# Designing a nanobody against a Jiangella FCD domain-containing protein

The target is an FCD domain-containing protein from Jiangella, with this sequence: MSTPDALPHPLGTLFADILAARAERRRQAAQKVFDPGAQGAALRESLRALEAYAEALERRRWPVPRQIQQDIRLHRALCQVLRH

The starting nanobody, numbered sequentially along the chain like the target, is: QVQLVETGGGLVQAGGSLRLSCAASGRTFSIEVMAWFRQAPGTEREFVALITKNGKASYADSVKGRFVISRDNDKNMAYLQMNSLKSEDTAIYYCGAIPREDLASDSFSGFKFYWGQGTQVTVSS

Predicted complex (target, then binder):
């Protein structure tokens, strides 16, 4: 039994967090009134979920899908410019 | 709805400079983010730079320090000043825009952009 057991599980839970963050972004996009604070929070939550999933894949030595990599880069750029 | 037209592409020698322009028309008053992406043959479209209505900018690591994005809100224009050009910068450059109400929507890489038709930049060695 390996003493260090650092890889996070389950990957299914981390992927579900991405889907939940996407659903929250879609709900906010459907609102009639733009709320930049809620938009920023939803973007940061989506970024955290994407990064956690990518990190878990890397720890298992699995490739990070290209769409996930591109999503992370764009989320980082937008989060950077939408803070005060 | 927003229409975008890029101009300013062309052939330039390595080490040279080029300035791209993007003109927006239509429902432009709500545009929060304007951006430049690029696509080289055989690759996916990749992020280059973006700028918000209040002038905050972010850049891809590969262009940081060489490219400067700016915008003129009164004219609904965005610009990309490209300096110290390398052959690796050869691509079709696309202007994109996101209205403020679409920042949370799910489209290209999780965001909805309006896109222009692109302008070719070719950097000769």
């Amino acid at each position: 039994m390996s003493t260090p057991d650092a890889l996070p599980h389950p990957l299914g839970t981390l992927f579900a967090d991405i889907l939940a963050a996407r659903a929250e972004r879609r709900r906010q996009a459907a609102q009639k009134v733009f709320d930049p604070g809620a938009q920023g929070a939803a973007l940061r939550e989506s970024l955290r979920a994407l990064e956690a999933y990518a990190e878990a894949l890397e720890r298992r030595r699995w490739p990070v899908p290209r769409q996930i990599q591109q999503d992370i880069r764009l989320h980082r750029a937008l989060c950077q410019v939408l803070r005060h | 709805q927003v229409q975008l037209v890029e101009t300013g592409g062309g052939l330039v020698q390595a080490g040279g400079s080029l300035r791209l322009s993007c003109a927006a028309s239509g429902r432009t008053f709500s545009i929060e983010v304007m951006a430049w992406f690029r696509q080289a043959p055989g690759t996916e479209r990749e992020f280059v730079a973006l700028i918000t209505k209040n002038g905050k900018a972010s850049y891809a690591d590969s262009v940081k320090g060489r490219f400067v994005i700016s915008r003129d809100n009164d004219k609904n224009m965005a610009y990309l000043q490209m300096n110290s050009l390398k052959s690796e910068d050869t691509a079709i450059y696309y202007c994109g825009a996101i209205p403020r109400e679409d920042l949370a929507s799910d489209s290209f890489s999780g965001f909805k952009f309006y896109w222009g038709q692109g302008t070719q930049v070719t950097v000769s060695s």

All structures and binding effects described here are predicted by computation, and none has been measured.

## The CDR loops and the binding pose

The first variant carries S105G in the binder's CDR3. Ser105 has no contacts to speak of, because the starting nanobody cannot be placed reliably on the target. Predicted binding is essentially unchanged, and the starting sequence remains the current lead. The backbone of Gly105 forms a hydrogen bond to target Arg26, but this brings no clear advantage.

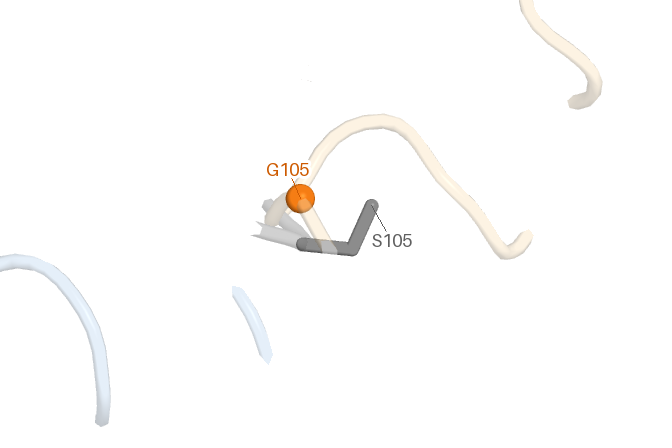
S105G is shown with the old binder laid onto the new pose, old side chain gray and new residue orange; target residues, blue in these close-ups, are too distant to appear. Only one of the repeated predictions is pictured each time, with dashes for its possible hydrogen bonds; some don't hold up in repeat predictions, and the text doesn't count them.

L50Q replaces a hydrophobic CDR2 side chain, also without assignable contacts, with a polar amide. This variant is a poorer predicted binder and is dropped. It still has no dependable pose, so contacts cannot explain the result.

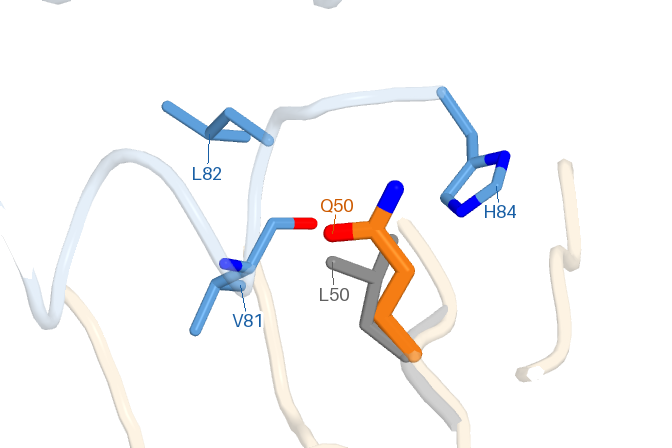
L50Q appears near target Val81, Leu82 and His84, with the old binder laid onto the new pose.

The next variant combines V33I in CDR1 with E101R in CDR3, where neither original residue has a defined partner. The pair is predicted to strengthen binding, and the variant becomes the current lead. A definite pose emerges, in which Ile33 rests against target Leu78 and Arg101 hydrogen-bonds to the backbone of target Ala29 and Gln31. Isoleucine adds hydrophobic surface, and arginine can donate hydrogen bonds to backbone carbonyls where glutamate cannot. Either mutation, or both, could account for the gain.

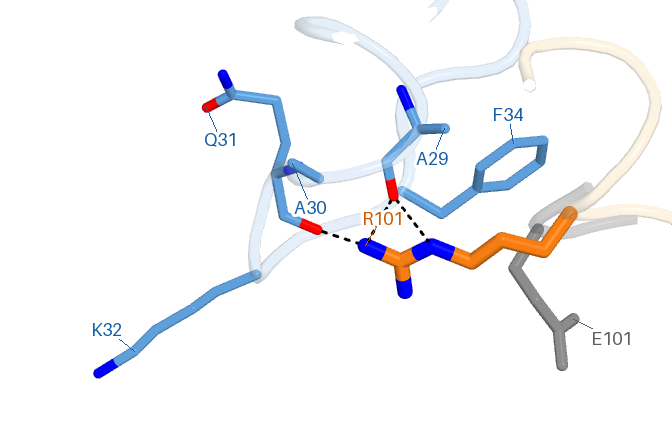
E101R is shown with the target stretch from Ala29 to Lys32 and with Phe34.

R101Q and L103D both alter CDR3. In the current lead, Arg101 makes the backbone bonds just described, while Leu103 lies against target Gln39, Leu78 and Leu82. The modelled interaction gets much weaker, and both mutations are discarded. No reliable pose remains. Glutamine may be too short to replace the arginine, and aspartate would put a charge beside target leucines that cannot compensate for it.

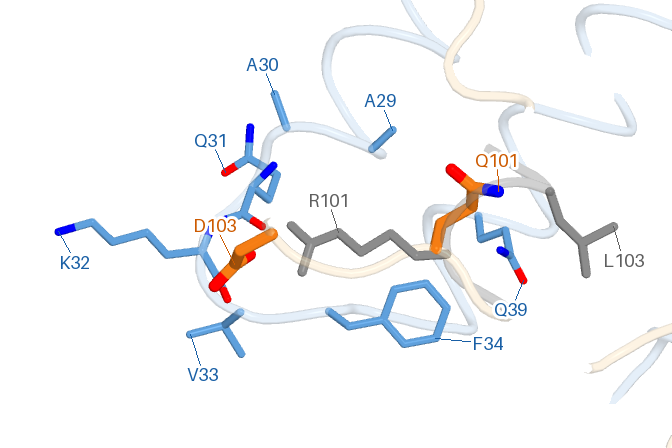
R101Q and L103D are laid onto the earlier pose, beside target Ala29 to Phe34 and Gln39.

R101I is tried with S109V, exchanging polar side chains for branched hydrophobic ones. Arg101 bonds to the target backbone, and Ser109 to target Gln67. This combination is expected to reduce affinity sharply, so the lead stands. The nanobody again lacks a settled position, plausibly because neither new side chain can form the hydrogen bonds of the old one.

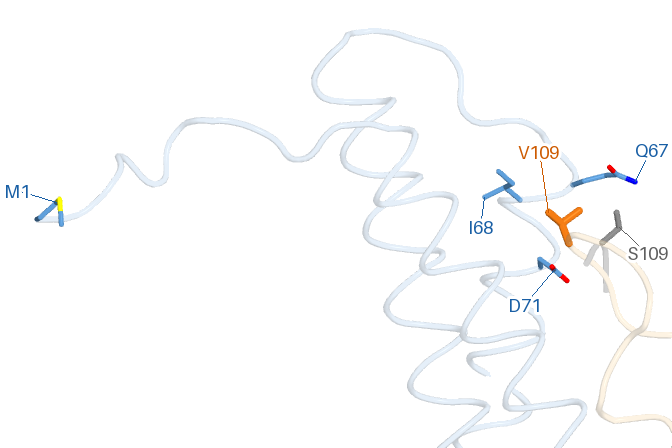
S109V is shown with target Met1, Gln67, Ile68 and Asp71.

## Binder position 58 and the CDR3 loop

S58A removes a hydroxyl group from CDR2, where Ser58 sits against target Ala77 and hydrogen-bonds to target Gln80. Predicted binding is stronger, and the mutation joins the current lead. Ala58 keeps the contact with Ala77, although the Gln80 bond disappears, as does one from the binder's Ser105 backbone to target Arg25. A small nonpolar group may simply suit this spot better. An interface hydrogen bond does not always repay the cost of taking its partners out of water.

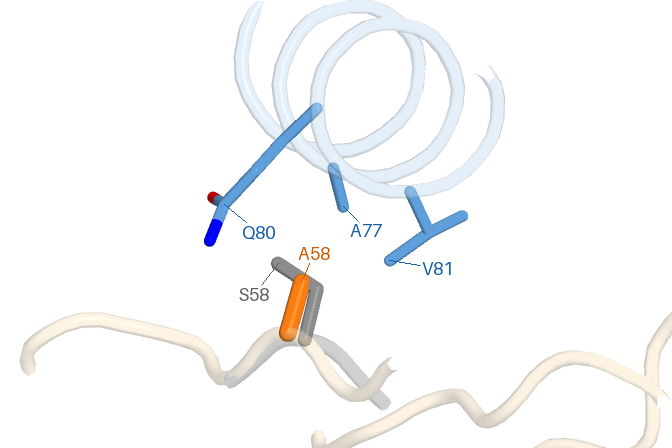
S58A is shown beside target Ala77, Gln80 and Val81.

K56R in CDR2 is paired with R100A in CDR3. Lys56 contacts target Val81 and bonds to the backbone of target Arg83. Arg100 lies against target Phe34 and bonds to target Gln39 through both its side chain and its backbone. The result is a poorer predicted binder, which is set aside. Arg56 stays on Val81 and now bonds to the backbone of target Gln80 and Val81, while binder Arg101 gains contact with target Ala29. Ala100 keeps Phe34 but loses the Gln39 bonds, a likely cost that this pair alone cannot establish.

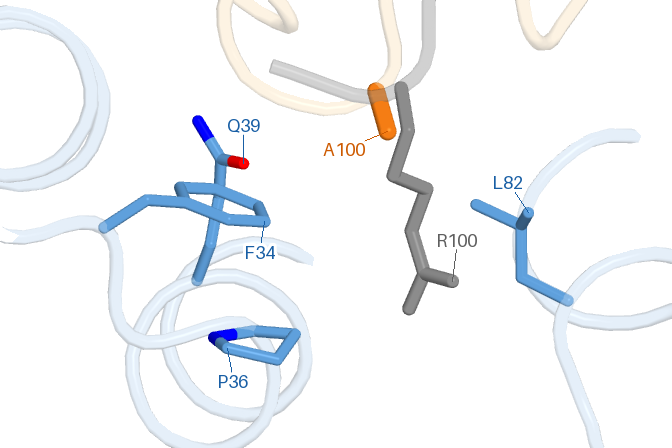
R100A is shown with target Phe34, Pro36, Gln39 and Leu82.

R101T, L103F and F108L change CDR3 together. Arg101 here contacts target Phe34 and forms hydrogen bonds with target Gln31 and Gln39. Leu103 meets target Leu78, and Phe108 only grazes target Gln67. The set is predicted to weaken binding and is not kept. Thr101 finds no lasting partner, Phe103 and Leu108 make only glancing contacts, and binder Arg100 loses its bonds to Gln39. The mutations appear to unsettle the loop beyond the altered positions.

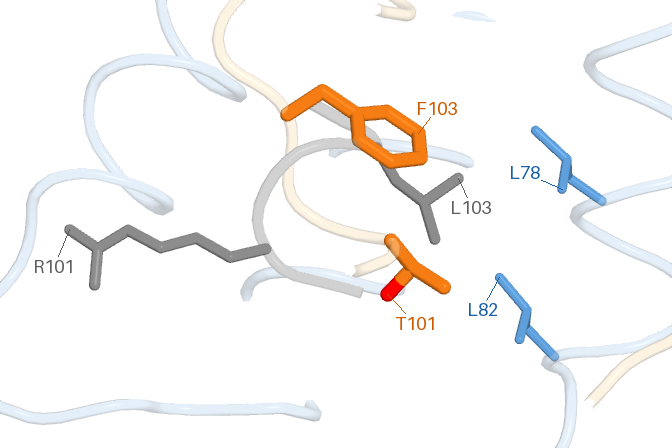
L103F and R101T appear with target Leu78 and Leu82, with the old binder laid onto the new pose.

Another CDR3 variant carries R100Q and G110A. Arg100 engages target Phe34 and Gln39, and the Gly110 backbone bonds to target Arg25. Predicted binding is weaker, leaving the current lead in place. Gln100 retains the Phe34 contact and the backbone bond to Gln39 but lacks the side-chain bond. Ala110 loses Arg25 and merely brushes target Leu74. Either loss could matter, and the second may reflect a backbone shape that glycine adopts more easily than alanine.

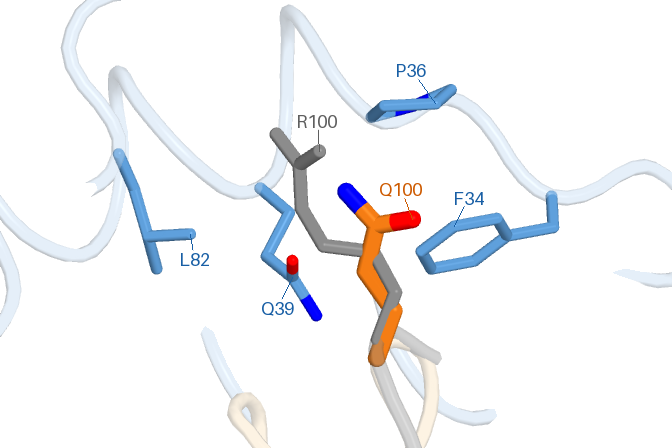
R100Q is shown among target Phe34, Pro36, Gln39 and Leu82.

A58L and S105N enlarge side chains in CDR2 and CDR3. Ala58 rests on target Ala77, while Ser105 is at the edge of contact with target Arg25. The variant is a far poorer predicted binder and is rejected. It has no trustworthy pose to inspect. Leucine may be too bulky for the space beside Ala77, though the asparagine could also contribute.

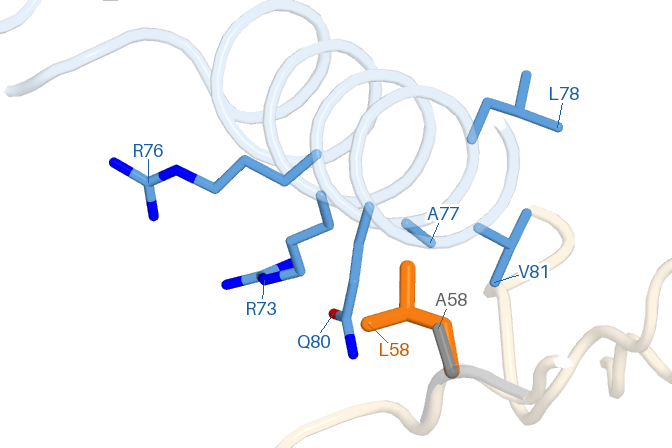
A58L is laid onto the earlier pose, near target Arg73, Arg76, Ala77, Leu78, Gln80 and Val81.

R100A now comes alone, trimming the binder residue that touches target Phe34 and bonds to target Gln39. The modelled interaction gets weaker, so the arginine stays. Ala100 again preserves the Phe34 contact without the Gln39 bonds. This single mutation shows that the alanine is enough to cause a predicted loss, probably because it gives up the arginine's reach and polar interactions.

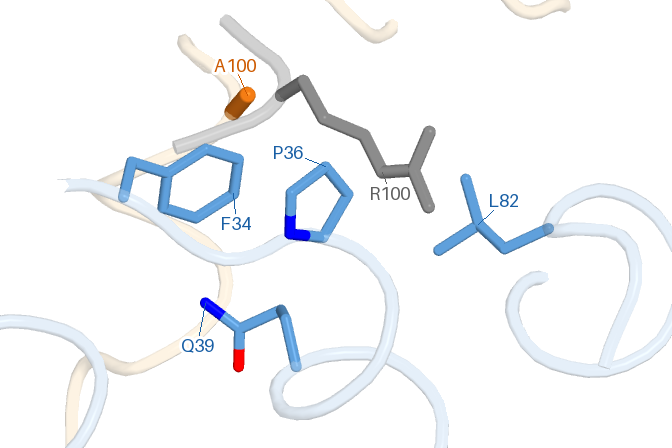
R100A on its own is shown with target Phe34, Pro36, Gln39 and Leu82.

I98L moves the branch point of a CDR3 side chain that has no persistent contact with the target. Predicted affinity stays about level, and the lead keeps Ile98. Leu98 also fails to engage the target steadily, which fits the neutral result. A new bond from binder Lys56 to target His84 makes no evident difference.

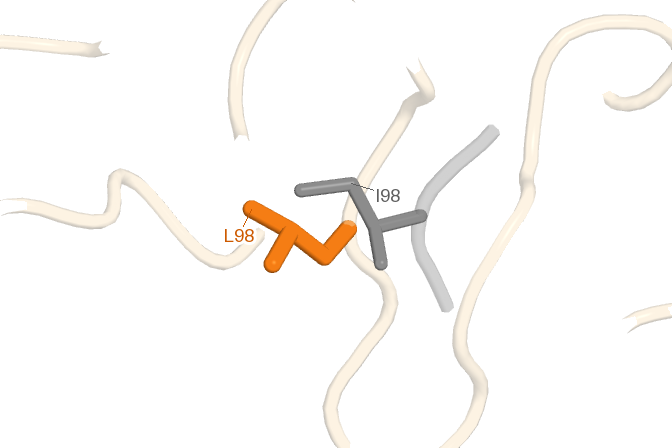
I98L is shown with no target residue near enough to be drawn.

## CDR2 and the surface around target Val81

K56R is likewise tested by itself. Lys56 lies against target Val81 and bonds to the backbone of target Arg83. The modelled interaction is about as strong as before, and the mutation is not adopted. Arg56 keeps the Val81 contact but not the Arg83 bond, and binder Gly110 loses its bond to target Arg25. Either long, basic side chain seems acceptable here, which points to R100A as the liability in the earlier pair.

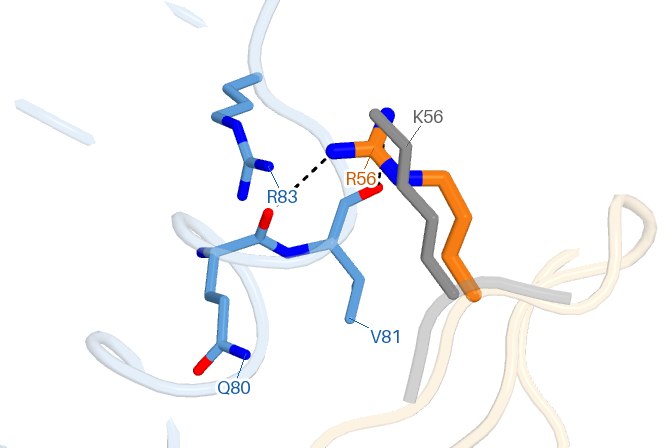
K56R is shown beside target Gln80, Val81 and Arg83.

T52A shortens another CDR2 residue that contacts target Val81. It is expected to enhance affinity, and this variant becomes the current lead. Ala52 still meets Val81, and binder Glu32 in CDR1 gains contact with target Leu82. Removing threonine's branch and hydroxyl may let the neighboring loops settle more closely against this hydrophobic end of the target helix.

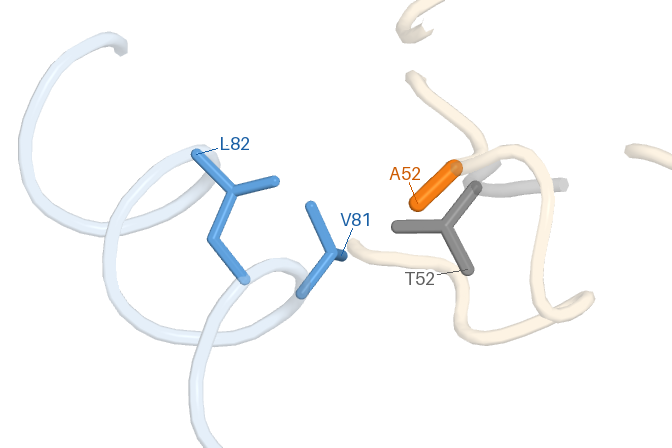
T52A is shown with target Val81 and Leu82.

N54R and A58V both add bulk to CDR2. Asn54 only skims target Val81, and Ala58 sits on target Ala77. Together the mutations are predicted to weaken binding, and neither is retained. Arg54 lightly touches target Arg83 and His84, while Val58 spreads across target Ala77, Gln80 and Val81. Binder Lys56 moves its bond from Arg83 to Gln80, and in CDR3, Arg100 and Leu103 lose contact with target Leu82 and Leu78, respectively. Extra packing at one edge may therefore lift another, and placing an arginine near Arg83 could add charge repulsion.

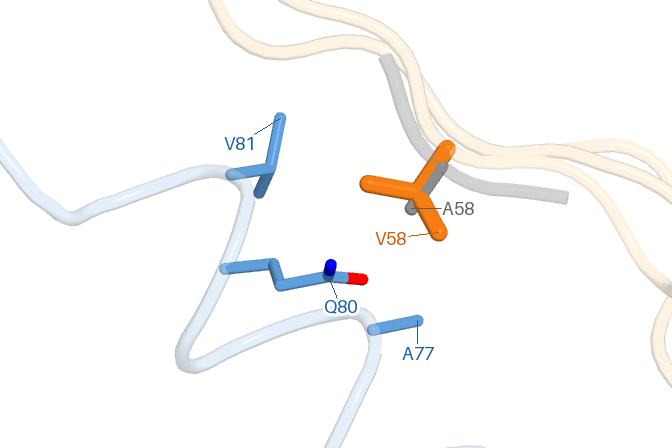
A58V is shown against target Ala77, Gln80 and Val81.

L50R is combined with R101K and S105N. Leu50 nestles among target Ala77, Leu78 and Val81. Arg101 bonds to the backbone of target Ala29 and Gln31 and contacts target Phe34, while Ser105 now touches target Arg22. Predicted binding is much weaker, and the lead is unchanged. The nanobody shifts, with Arg50 contacting target Pro36 and Val81 and bonding to the latter's backbone. Lys101 has no stable partner, and the Asn105 backbone bonds to target Arg25. A charge in the hydrophobic patch is a plausible cause, but the other mutations may share the blame.

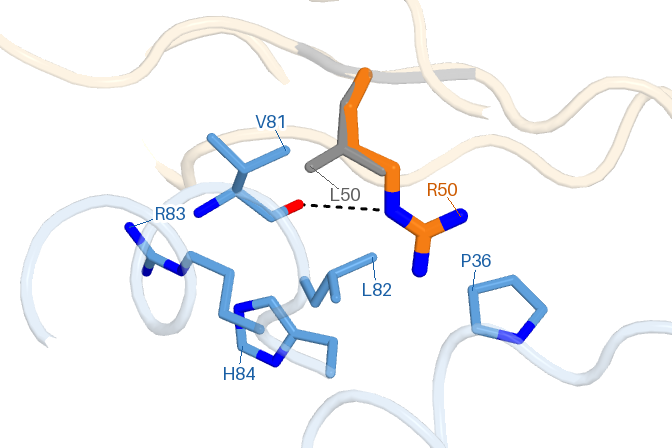
L50R appears with target Pro36 and Val81 to His84, with the old binder laid onto the new pose.

L50S changes only the leucine that spans target Ala77, Leu78 and Val81. This mutation is expected to reduce affinity greatly and is discarded. Ser50 touches Val81 and bonds to its backbone, but the pose shifts as in the preceding variant. In both, binder Ile33 slides from target Leu78 to Leu82, and binder Phe37 from target Leu74 to Val81. Since variants with glutamine, arginine and serine all fare worse, hydrophobic packing at position 50 probably holds the nanobody in register.

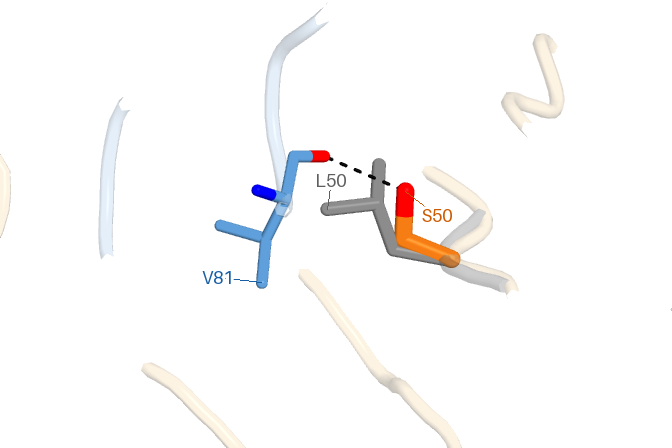
L50S appears beside target Val81, with the old binder laid onto the new pose.

## CDR3 and the surrounding target helices

S105A removes the hydroxyl of the binder serine that touches target Arg22. Predicted binding hardly changes, and Ser105 is kept. Ala105 makes faint contact with target Arg25 and Ala29, while binder Leu103 loses its backbone bond to Arg25 and its contact with target Gln39. Together with the earlier glycine variant, this suggests that the hydroxyl contributes little.

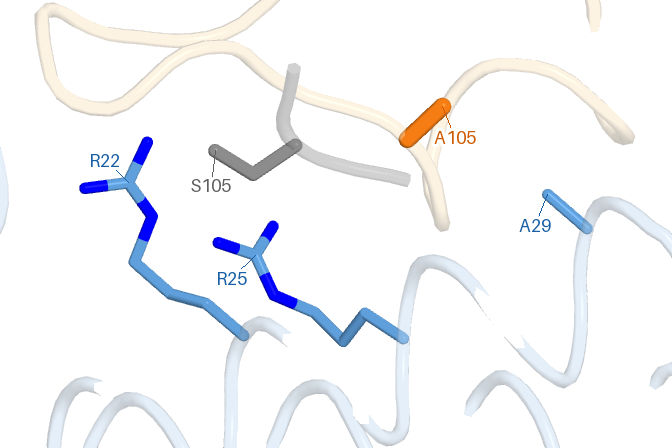
S105A is shown with target Arg22, Arg25 and Ala29.

I98L, D102F and S109G are introduced together in CDR3. Ile98 and Asp102 have no consistent target partners, and Ser109 only brushes target Gln67 and Asp71. The modelled interaction gets stronger, and all three mutations enter the lead. Leu98 now reaches target Leu78. Phe102 lies against target Gln39 and Leu82 and bonds to Gln39 through its backbone, while the Gly109 backbone bonds to target Arg25. In exchange, binder Arg100 gives up its side-chain bond to Gln39 and its Leu82 contact, and binder Leu103 loses its bond to Arg25. Added hydrophobic surface and a more pliable backbone may together reseat the loop. I98L was neutral alone in an earlier lead, so it is unlikely to explain the gain by itself.

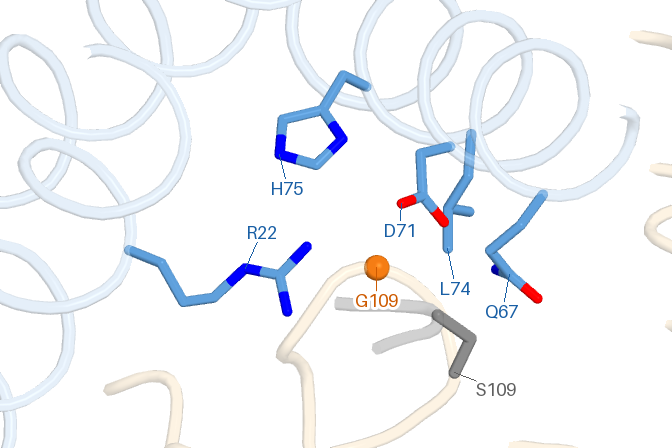
S109G is shown with target Arg22, Gln67, Asp71, Leu74 and His75.

## The whole interface

The best design overall carries V33I, T52A, S58A, I98L, E101R, D102F and S109G. It is a far better predicted binder than the starting nanobody, and its interface is modelled with confidence.

Its sequence is: QVQLVETGGGLVQAGGSLRLSCAASGRTFSIEIMAWFRQAPGTEREFVALIAKNGKAAYADSVKGRFVISRDNDKNMAYLQMNSLKSEDTAIYYCGALPRRFLASDSFGGFKFYWGQGTQVTVSS

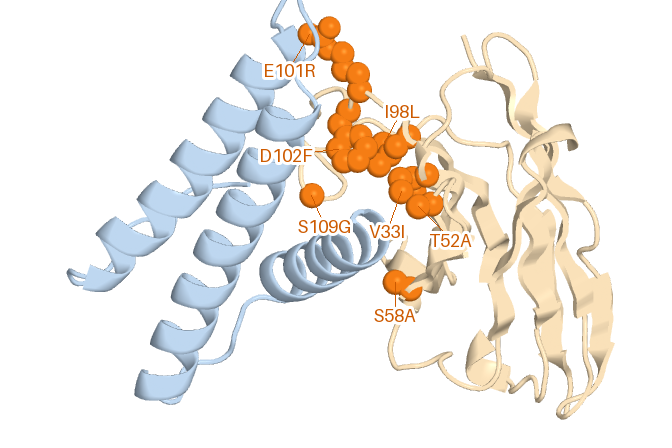
The final complex has the target in pale blue and the binder in pale orange, with side chains that differ from the start as orange spheres.

The predictions favor a binder that covers the target's helical patch of Leu74, Ala77, Leu78, Val81 and Leu82 with hydrophobic side chains. Binder Leu50 is the best-supported anchor, joined by Ile33, Leu98 and Phe102, each of which entered with other mutations. Framework residues Phe37 and Phe47 and CDR3 residues Phe111 and Phe113 also contact this patch, although they were never varied. At binder positions 52 and 58, single mutations favor small, nonpolar alanine over threonine and serine.

Around this core, the models favor a CDR3 that supplies hydrogen bonds. Binder Arg100 and Arg101 both rest on target Phe34, with the backbone of the first bonding to target Gln39 and the side chain of the second to the backbone of target Ala29 and Gln31. Binder Gly109 and Gly110 offer their backbones to target Arg25, and binder Asp106, also never varied, forms a salt bridge with target Arg26. Binder position 56 accepts lysine or arginine, and position 105 tolerates small residues.

The predictions argue against polar or charged residues at binder position 50 and against shortening Arg100. With less certainty, because the evidence comes from combined mutations, they also disfavor replacing Arg101, putting a charge at position 103 or adding bulk at position 58.